# Editing a minibinder against a DUF177 protein

The binder covers a mixed surface on a DUF177 domain-containing protein from Anaerolineae. Strands supply polar groups and exposed backbone, a helix contributes a phenylalanine, and loops complete the site.

The target: MNKPSRTFRINVGFLINQPIGFYRDIPIELDQFDFDESLSVRDLKGNLNLSRTQSGLRIQSDFTALTTMECGRCLEEFELKLDSHFEEIFTYENHPLSEDELIIPEDGNIDFEPYIRDYLLLEVPINPVCKPDCLGLCDICGENRNLHDCGHEHEKPAPNMARLMKSVEGSFYPGKNTPISE

The starting 64-residue minibinder: DKELYKELLELVEKIQDGDLEAINKFYNLIFQNDDELYDIVEDSGMDVEKQYKEIKKYLEEKLQ

Backbone model:
Amino acid sequence: MNKPSRTFRINVGFLINQPIGFYRDIPIELDQFDFDESLSVRDLKGNLNLSRTQSGLRIQSDFTALTTMECGRCLEEFELKLDSHFEEIFTYENHPLSEDELIIPEDGNIDFEPYIRDYLLLEVPINPVCKPDCLGLCDICGENRNLHDCGHEHEKPAPNMARLMKSVEGSFYPGKNTPISE
Amino acid sequence: DKELYKELLELVEKIQDGDLEAINKFYNLIFQNDDELYDIVEDSGMDVEKQYKEIKKYLEEKLQ
């Protein structure tokens, strides 16, 4: 009896009956949206463009959103802007020759939520940082170095790491690795 | 909303007369404003002629 959410569910029956190249733009704007347990966003804004192709549909999606992340260096929460663009092709026919093709459902109802969710998630860094110059936590006392000067001496990157990085730069001469002579 | 229903009925007639630009406005208005009309769209599946018939019937009943 209850219908599932239709926030991103689009019936494409009208579009399939149009000439090749016909398109529809569907603007979507939400103050907040929860994508399953995977991602919660604010200020989700975007557009779905659905175009009639010879064999089915081409979908182009552009979405921006905001999400809250925990900084991997200092552990403070911060706001991350996500900006995704994706394109997908849906086809009428279930052809075994192309396992990457998506199939238009027989009832013409396509739920775009999983696609929008997944492409937004690709914009989330594995190790997010609140700012490029984040100092992180003190190794000794655990205080957030961006907020407090704890007075402890903080170690520089190891000299071998810096030398290794310079060695890799030397290896960027065209074509060849330079052997380490020592 | 009777203003919405009047506009939708005009758009359906334009679509049936071959006005392709009316299609986008028609479906976006339904998607944005009326859950029962969008239920008709979803339930019609790929049968667009049934869809237009059911939507016109709904609109005419609301405008009585």

All structures and outcomes here come from computation, not from experiment. Each trial makes two edits to the parent, the best design so far.

## 1. Positions 20 and 27

With L to Y at position 20 and Y to F at position 27, is binding more or less avid? About equally avid, the prediction says, so the parent stays. Position 20 still lies against target F22, and position 27 against target F14 and R24. The ring at 27 appears to manage without its hydroxyl.

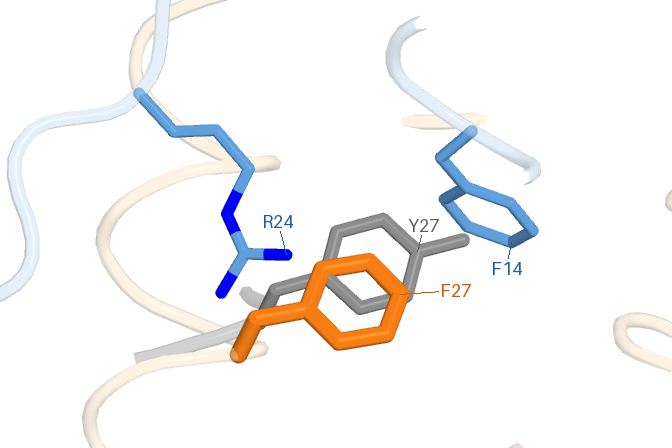
Y to F at position 27 beside target F14 and R24, with the old side chain gray, the new one orange and target residues blue. In every panel, a dashed line is a polar contact in that particular model; a bond that most other predictions lack is treated as absent in the text.

## 2. Positions 35 and 48

Do D to E at position 35 and V to P at position 48 gain or lose affinity? They lose a great deal of predicted affinity, and no reliable pose emerges. In the parent, D35 makes a backbone hydrogen bond with target R6, and V48 rests on target G13. Proline may disturb helix 4, though either edit could be responsible.

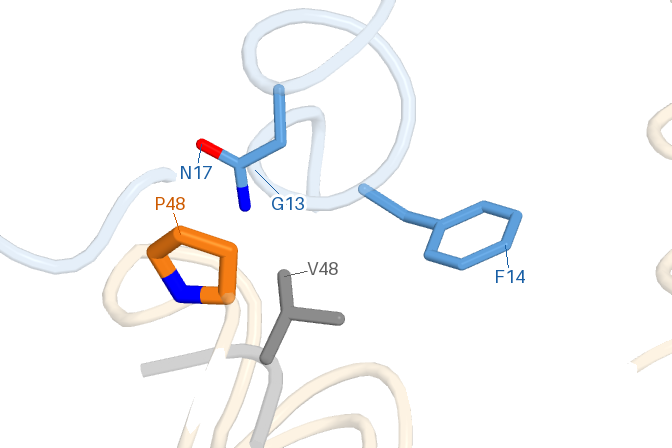
V to P at position 48, with target G13, F14 and N17.

## 3. Positions 27 and 43

Y to R at position 27 and D to T at position 43: keep or toss? Toss; predicted binding worsens and the pose is uncertain. Binder D43 has no lasting contact, so suspicion falls on 27, where a positive charge replaces the ring beside target F14 and the positive R24.

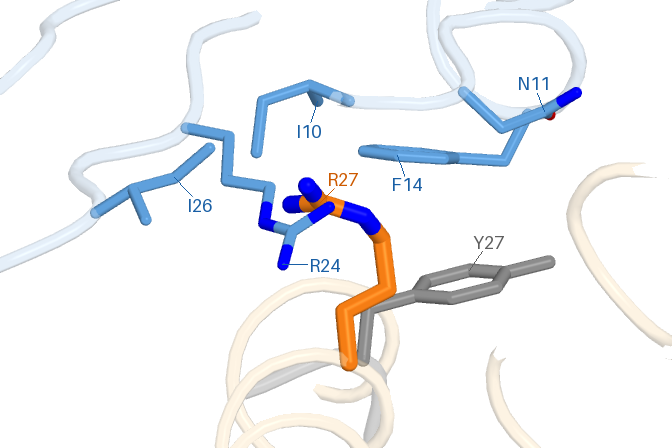
Y to R at position 27, laid onto the parent's pose near target F14 and R24.

## 4. Positions 31 and 32

Do F to Q at position 31 and Q to V at position 32 make binding more or less avid? More avid, by prediction, and this becomes the parent. Binder F31 sat against target I10 and I26; glutamine only grazes them and their neighbors. V32 gives up a faint touch on target P27.

Elsewhere, binder D35 gains a salt bridge with target R6, I15 meets target F14, and L20 reaches target Y23. The benefit may come from this resettling, but neither edit can be credited alone.

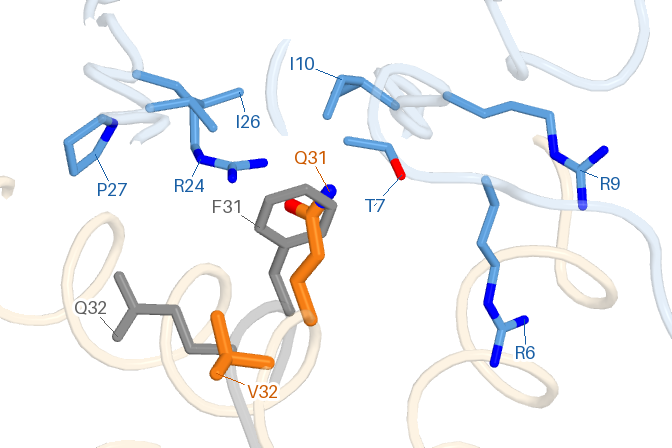
F to Q at position 31 and Q to V at position 32, near target R6, R9, I10, I26 and P27.

## 5. Positions 24 and 42

What happens to affinity with N to D at position 24 and E to R at position 42? It is predicted to fall sharply, with no dependable pose. Binder N24 hydrogen-bonds to the backbone of target Y23 and D25, and E42 forms a salt bridge with target R9. Aspartate lacks asparagine's donor group and arginine reverses a charge, so both are suspects.

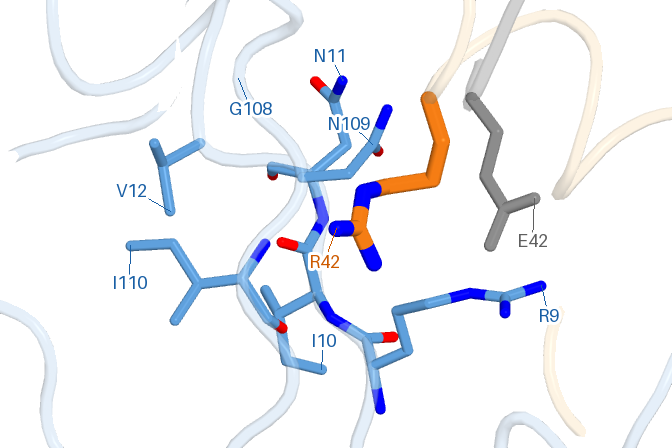
E to R at position 42, laid onto the parent's pose near target R9, N11 and N109.

## 6. Positions 28 and 38

N to M at position 28 with Y to F at position 38: worth keeping? No; modelled binding is far worse and the binder cannot be placed reliably. Binder N28 hydrogen-bonds to target R24 and the D25 backbone, while Y38 bonds to the target's R9 backbone. Neither replacement side chain is suited to such bonds.

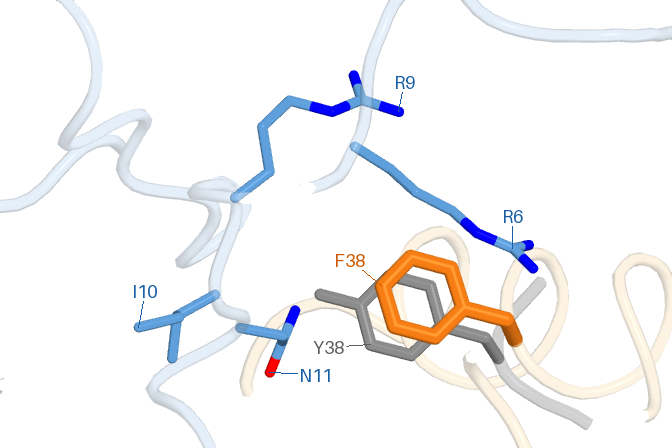
Y to F at position 38, with target R6, R9, I10 and N11.

## 7. Positions 15 and 41

Is binding more or less avid with I to L at position 15 and V to T at position 41? Less avid in the model, so the parent stays. Leucine only brushes target F14, where isoleucine sat snugly. Threonine keeps the backbone hydrogen bond with target N11 but loses valine's packing there, perhaps because a hydroxyl replaces a methyl group.

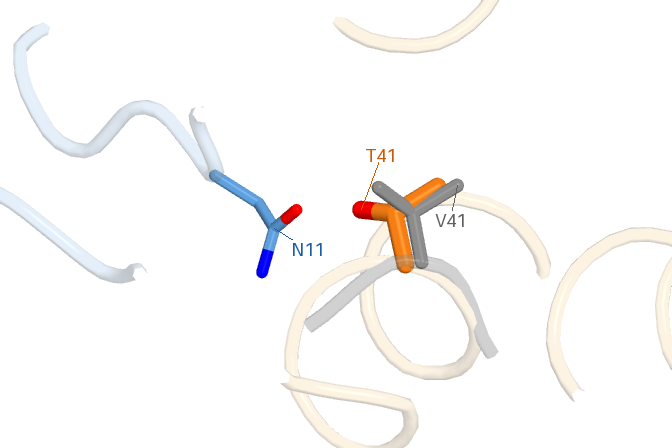
V to T at position 41, beside target N11.

## 8. Positions 23 and 45

Do I to F at position 23 and G to T at position 45 raise or lower affinity? They lower predicted affinity greatly, leaving the pose unresolved. Binder I23 fits against target F14 and F22, where a ring may be too bulky. G45 makes a backbone hydrogen bond with target N11 from a loop whose shape may need glycine.

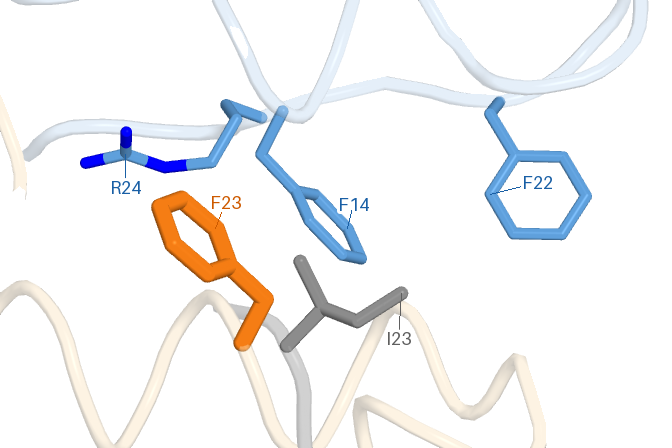
I to F at position 23, laid onto the parent's pose near target F14, F22 and R24.

## 9. Positions 38 and 42

Y to Q at position 38 and E to D at position 42: keep or toss? Toss; computed binding worsens. Glutamine still leans on target R6 but loses tyrosine's bond to the R9 backbone. The shorter acid at 42 pairs with target R6 instead of R9. Binder D35 loses its own bridge to that arginine, and V41 its hydrogen bond with target N11.

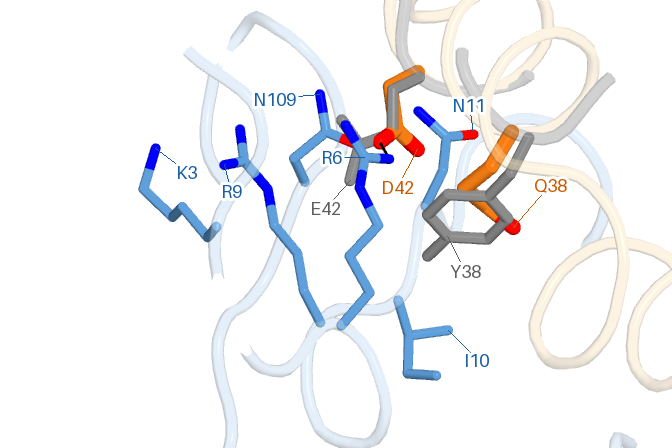
E to D at position 42 and Y to Q at position 38, near target R6, R9, N11 and N109.

## 10. Positions 24 and 42

With N to H at position 24 and E to R at position 42, is binding more or less avid? Far less avid by prediction, without a trustworthy pose. Histidine may not fit where asparagine bonds to the target's strand. Trial 5 also changes both positions, so their effects remain entangled.

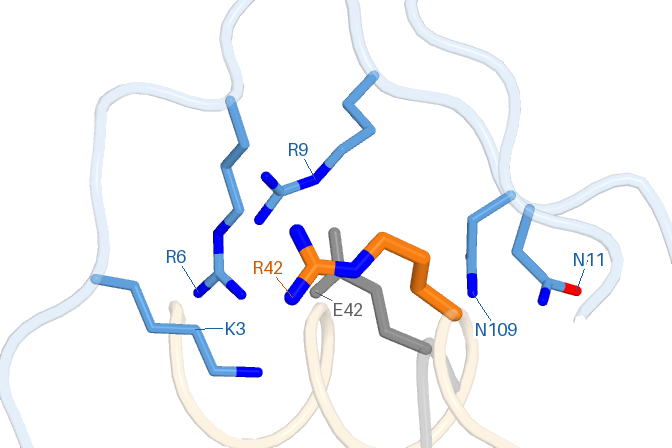
E to R at position 42, laid onto the parent's pose near target R6, R9 and N109.

## 11. Positions 42 and 45

Is affinity gained or lost with E to V at position 42 and G to P at position 45? Much is lost in the prediction, and no clear pose remains. Valine cannot bridge to target R9. Proline restricts the binder's loop and has no backbone NH, which may break the link to target N11.

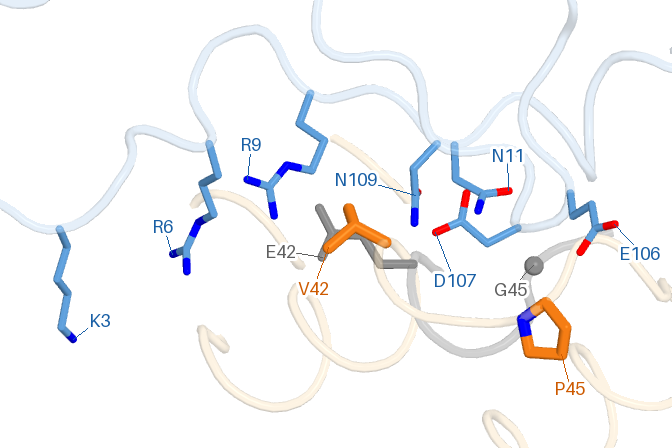
E to V at position 42 and G to P at position 45, near target R9, N11 and N109.

## 12. Positions 20 and 35

Should L to F at position 20 and D to S at position 35 stay? No; expected binding is far worse and the placement is doubtful. Binder L20 lies on target F22 and Y23, but trial 1 tolerated a ring there in the earlier parent. The likelier cause is serine, which cannot form the salt bridge with target R6.

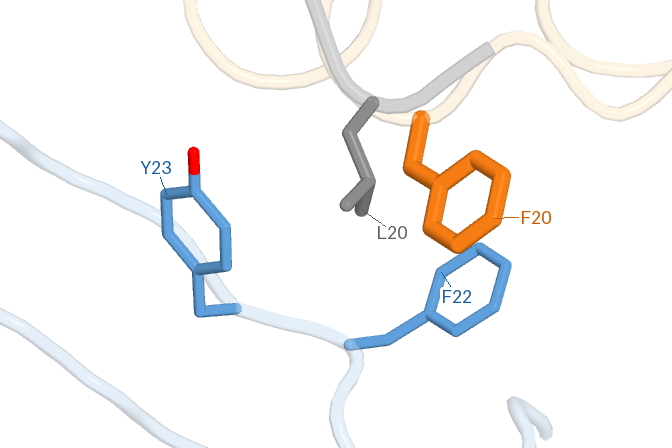
L to F at position 20, laid onto the parent's pose beside target F22 and Y23.

## 13. Positions 4 and 28

Do L to E at position 4 and N to D at position 28 make binding more or less avid? Neither; predicted binding is about level, and the parent stays. Position 4 has no regular target contact either way. Binder D28 trades asparagine's hydrogen bonds for a salt bridge with target R24, apparently a fair exchange, while L20 shifts from target F22 and Y23 to P19.

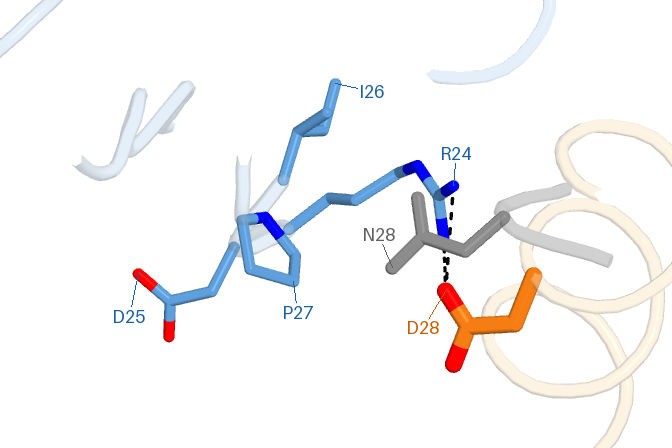
N to D at position 28, with target R24, D25, I26 and P27.

## 14. Positions 38 and 46

Does affinity rise or fall with Y to N at position 38 and M to S at position 46? It falls in the model, and the edits are dropped. Asparagine stays against target R6 but, like glutamine, misses the R9 backbone. Serine exchanges methionine's packing on target G108 for a backbone hydrogen bond with target N17, which seemingly does not compensate.

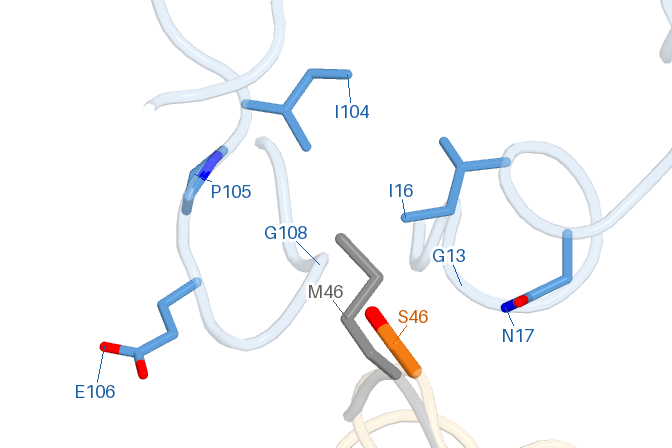
M to S at position 46, near target I16, N17 and G108.

## 15. Positions 15 and 42

I to G at position 15 and E to R at position 42: keep or toss? Keep; predicted binding improves, giving a new parent. Glycine hardly reaches target F14. Arginine retains the backbone hydrogen bond with target N109 but loses the bridge to R9. Those losses don't explain the gain, but binder Q31 now hydrogen-bonds with the backbone of target R6 and R9, which may.

Since arginine can be accommodated at 42, position 24 becomes the likelier culprit in trials 5 and 10.

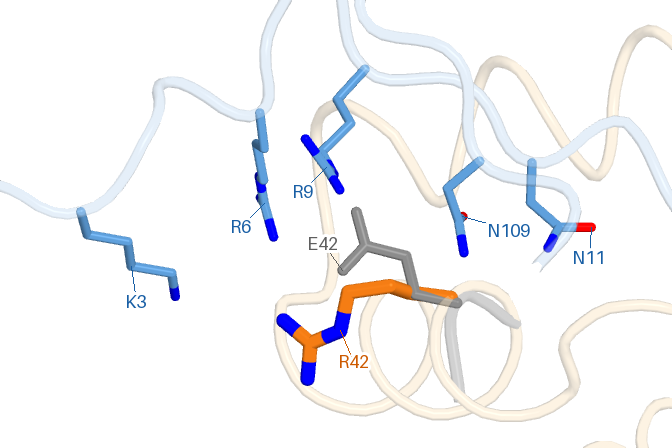
E to R at position 42, near target R6, R9, N11 and N109.

## 16. Positions 27 and 35

Is binding more or less avid with Y to D at position 27 and D to E at position 35? Far less avid, as computed, with no convincing pose. Aspartate removes the ring that covers target F14 and R24. Glutamate keeps the charge facing target R6, but its extra length may fit poorly, as it might in trial 2.

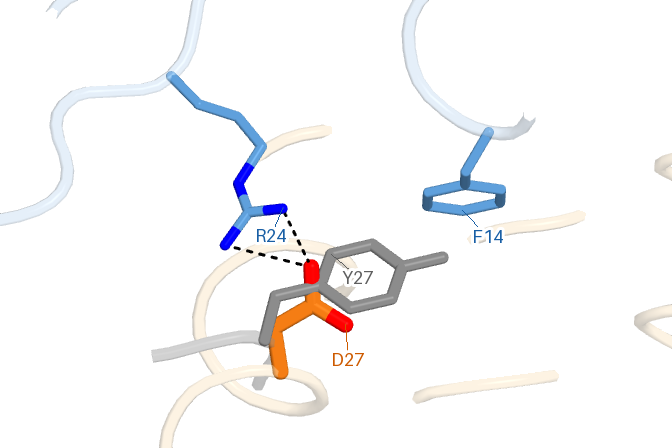
Y to D at position 27, beside target F14 and R24.

## 17. Positions 38 and 46

Do Y to Q at position 38 and M to N at position 46 gain or lose affinity? They lose heavily in the prediction. Glutamine now holds no lasting contact, while asparagine leaves target G108 for I16 and the E106 backbone. Binder Q31 loses its new hydrogen bonds, and R42 comes close to target R6, where like charges may repel.

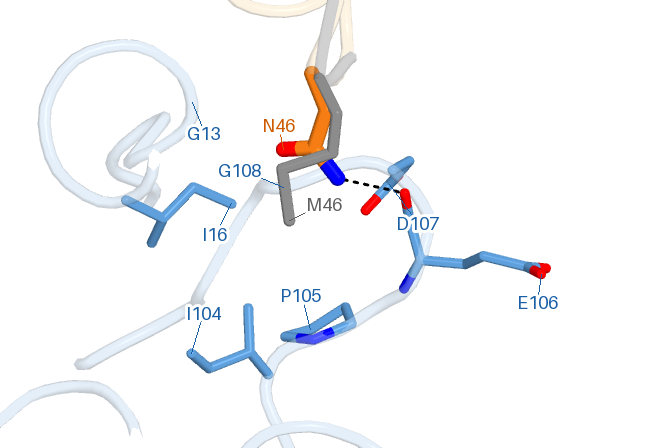
M to N at position 46, near target I16, E106 and G108.

## 18. Positions 28 and 51

N to L at position 28 with Q to V at position 51: worth keeping? No; predicted binding is far worse and the pose is unreliable. Binder Q51 only skims target N11 and F14. Leucine at 28 seems the greater problem, since, like methionine, it offers no polar partner for target R24.

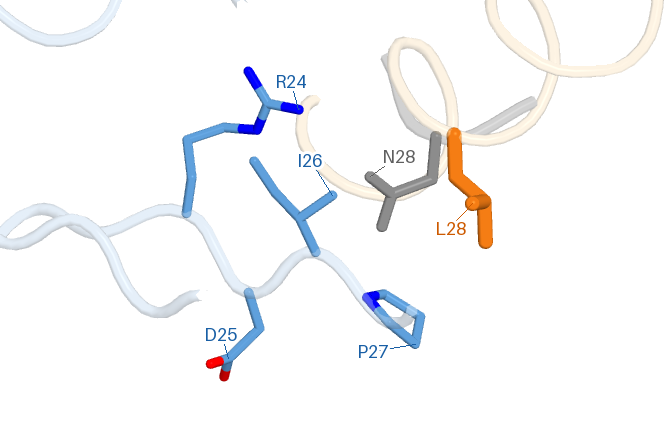
N to L at position 28, laid onto the parent's pose near target R24 and D25.

## What this target wants

The best design comes from trial 15, with a confidently modelled interface and far better predicted binding than the start. It carries G15, Q31, V32 and R42.

Its sequence: DKELYKELLELVEKGQDGDLEAINKFYNLIQVNDDELYDIVRDSGMDVEKQYKEIKKYLEEKLQ

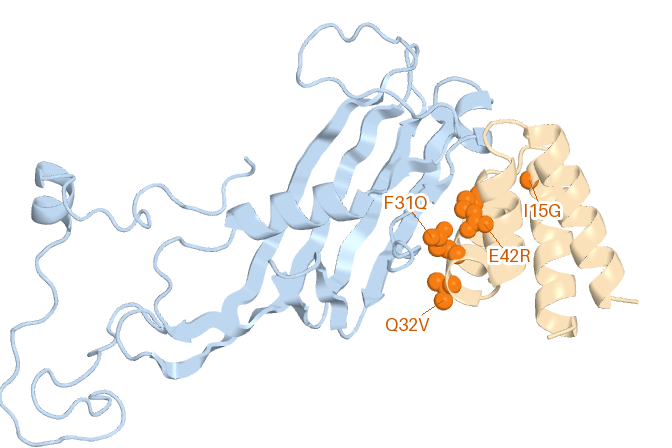
The final complex, with the target pale blue, the binder pale orange and the side chains changed from the start as orange spheres.

Because edits come in pairs, single-position preferences are inferences. On binder helix 2, the predictions favor an aromatic ring at 27 against target F14 and R24, with hydrophobic support from I23 and L20. Beside these, they favor polar groups along the target's strands: asparagine at 24, asparagine or aspartate at 28, and glutamine at 31.

On helix 3, they favor aspartate at 35 for target R6 and tyrosine at 38 for the target's R9 backbone. Binder V41 and G45 hold target N11, and M46 rests on target G108. Position 42 accepts glutamate or, alongside G15, arginine, both making a backbone hydrogen bond with target N109.

The predictions disfavor designs with a charge at 27, a greasy side chain at 28, a replacement for N24, D35, Y38 or G45, or proline at 48.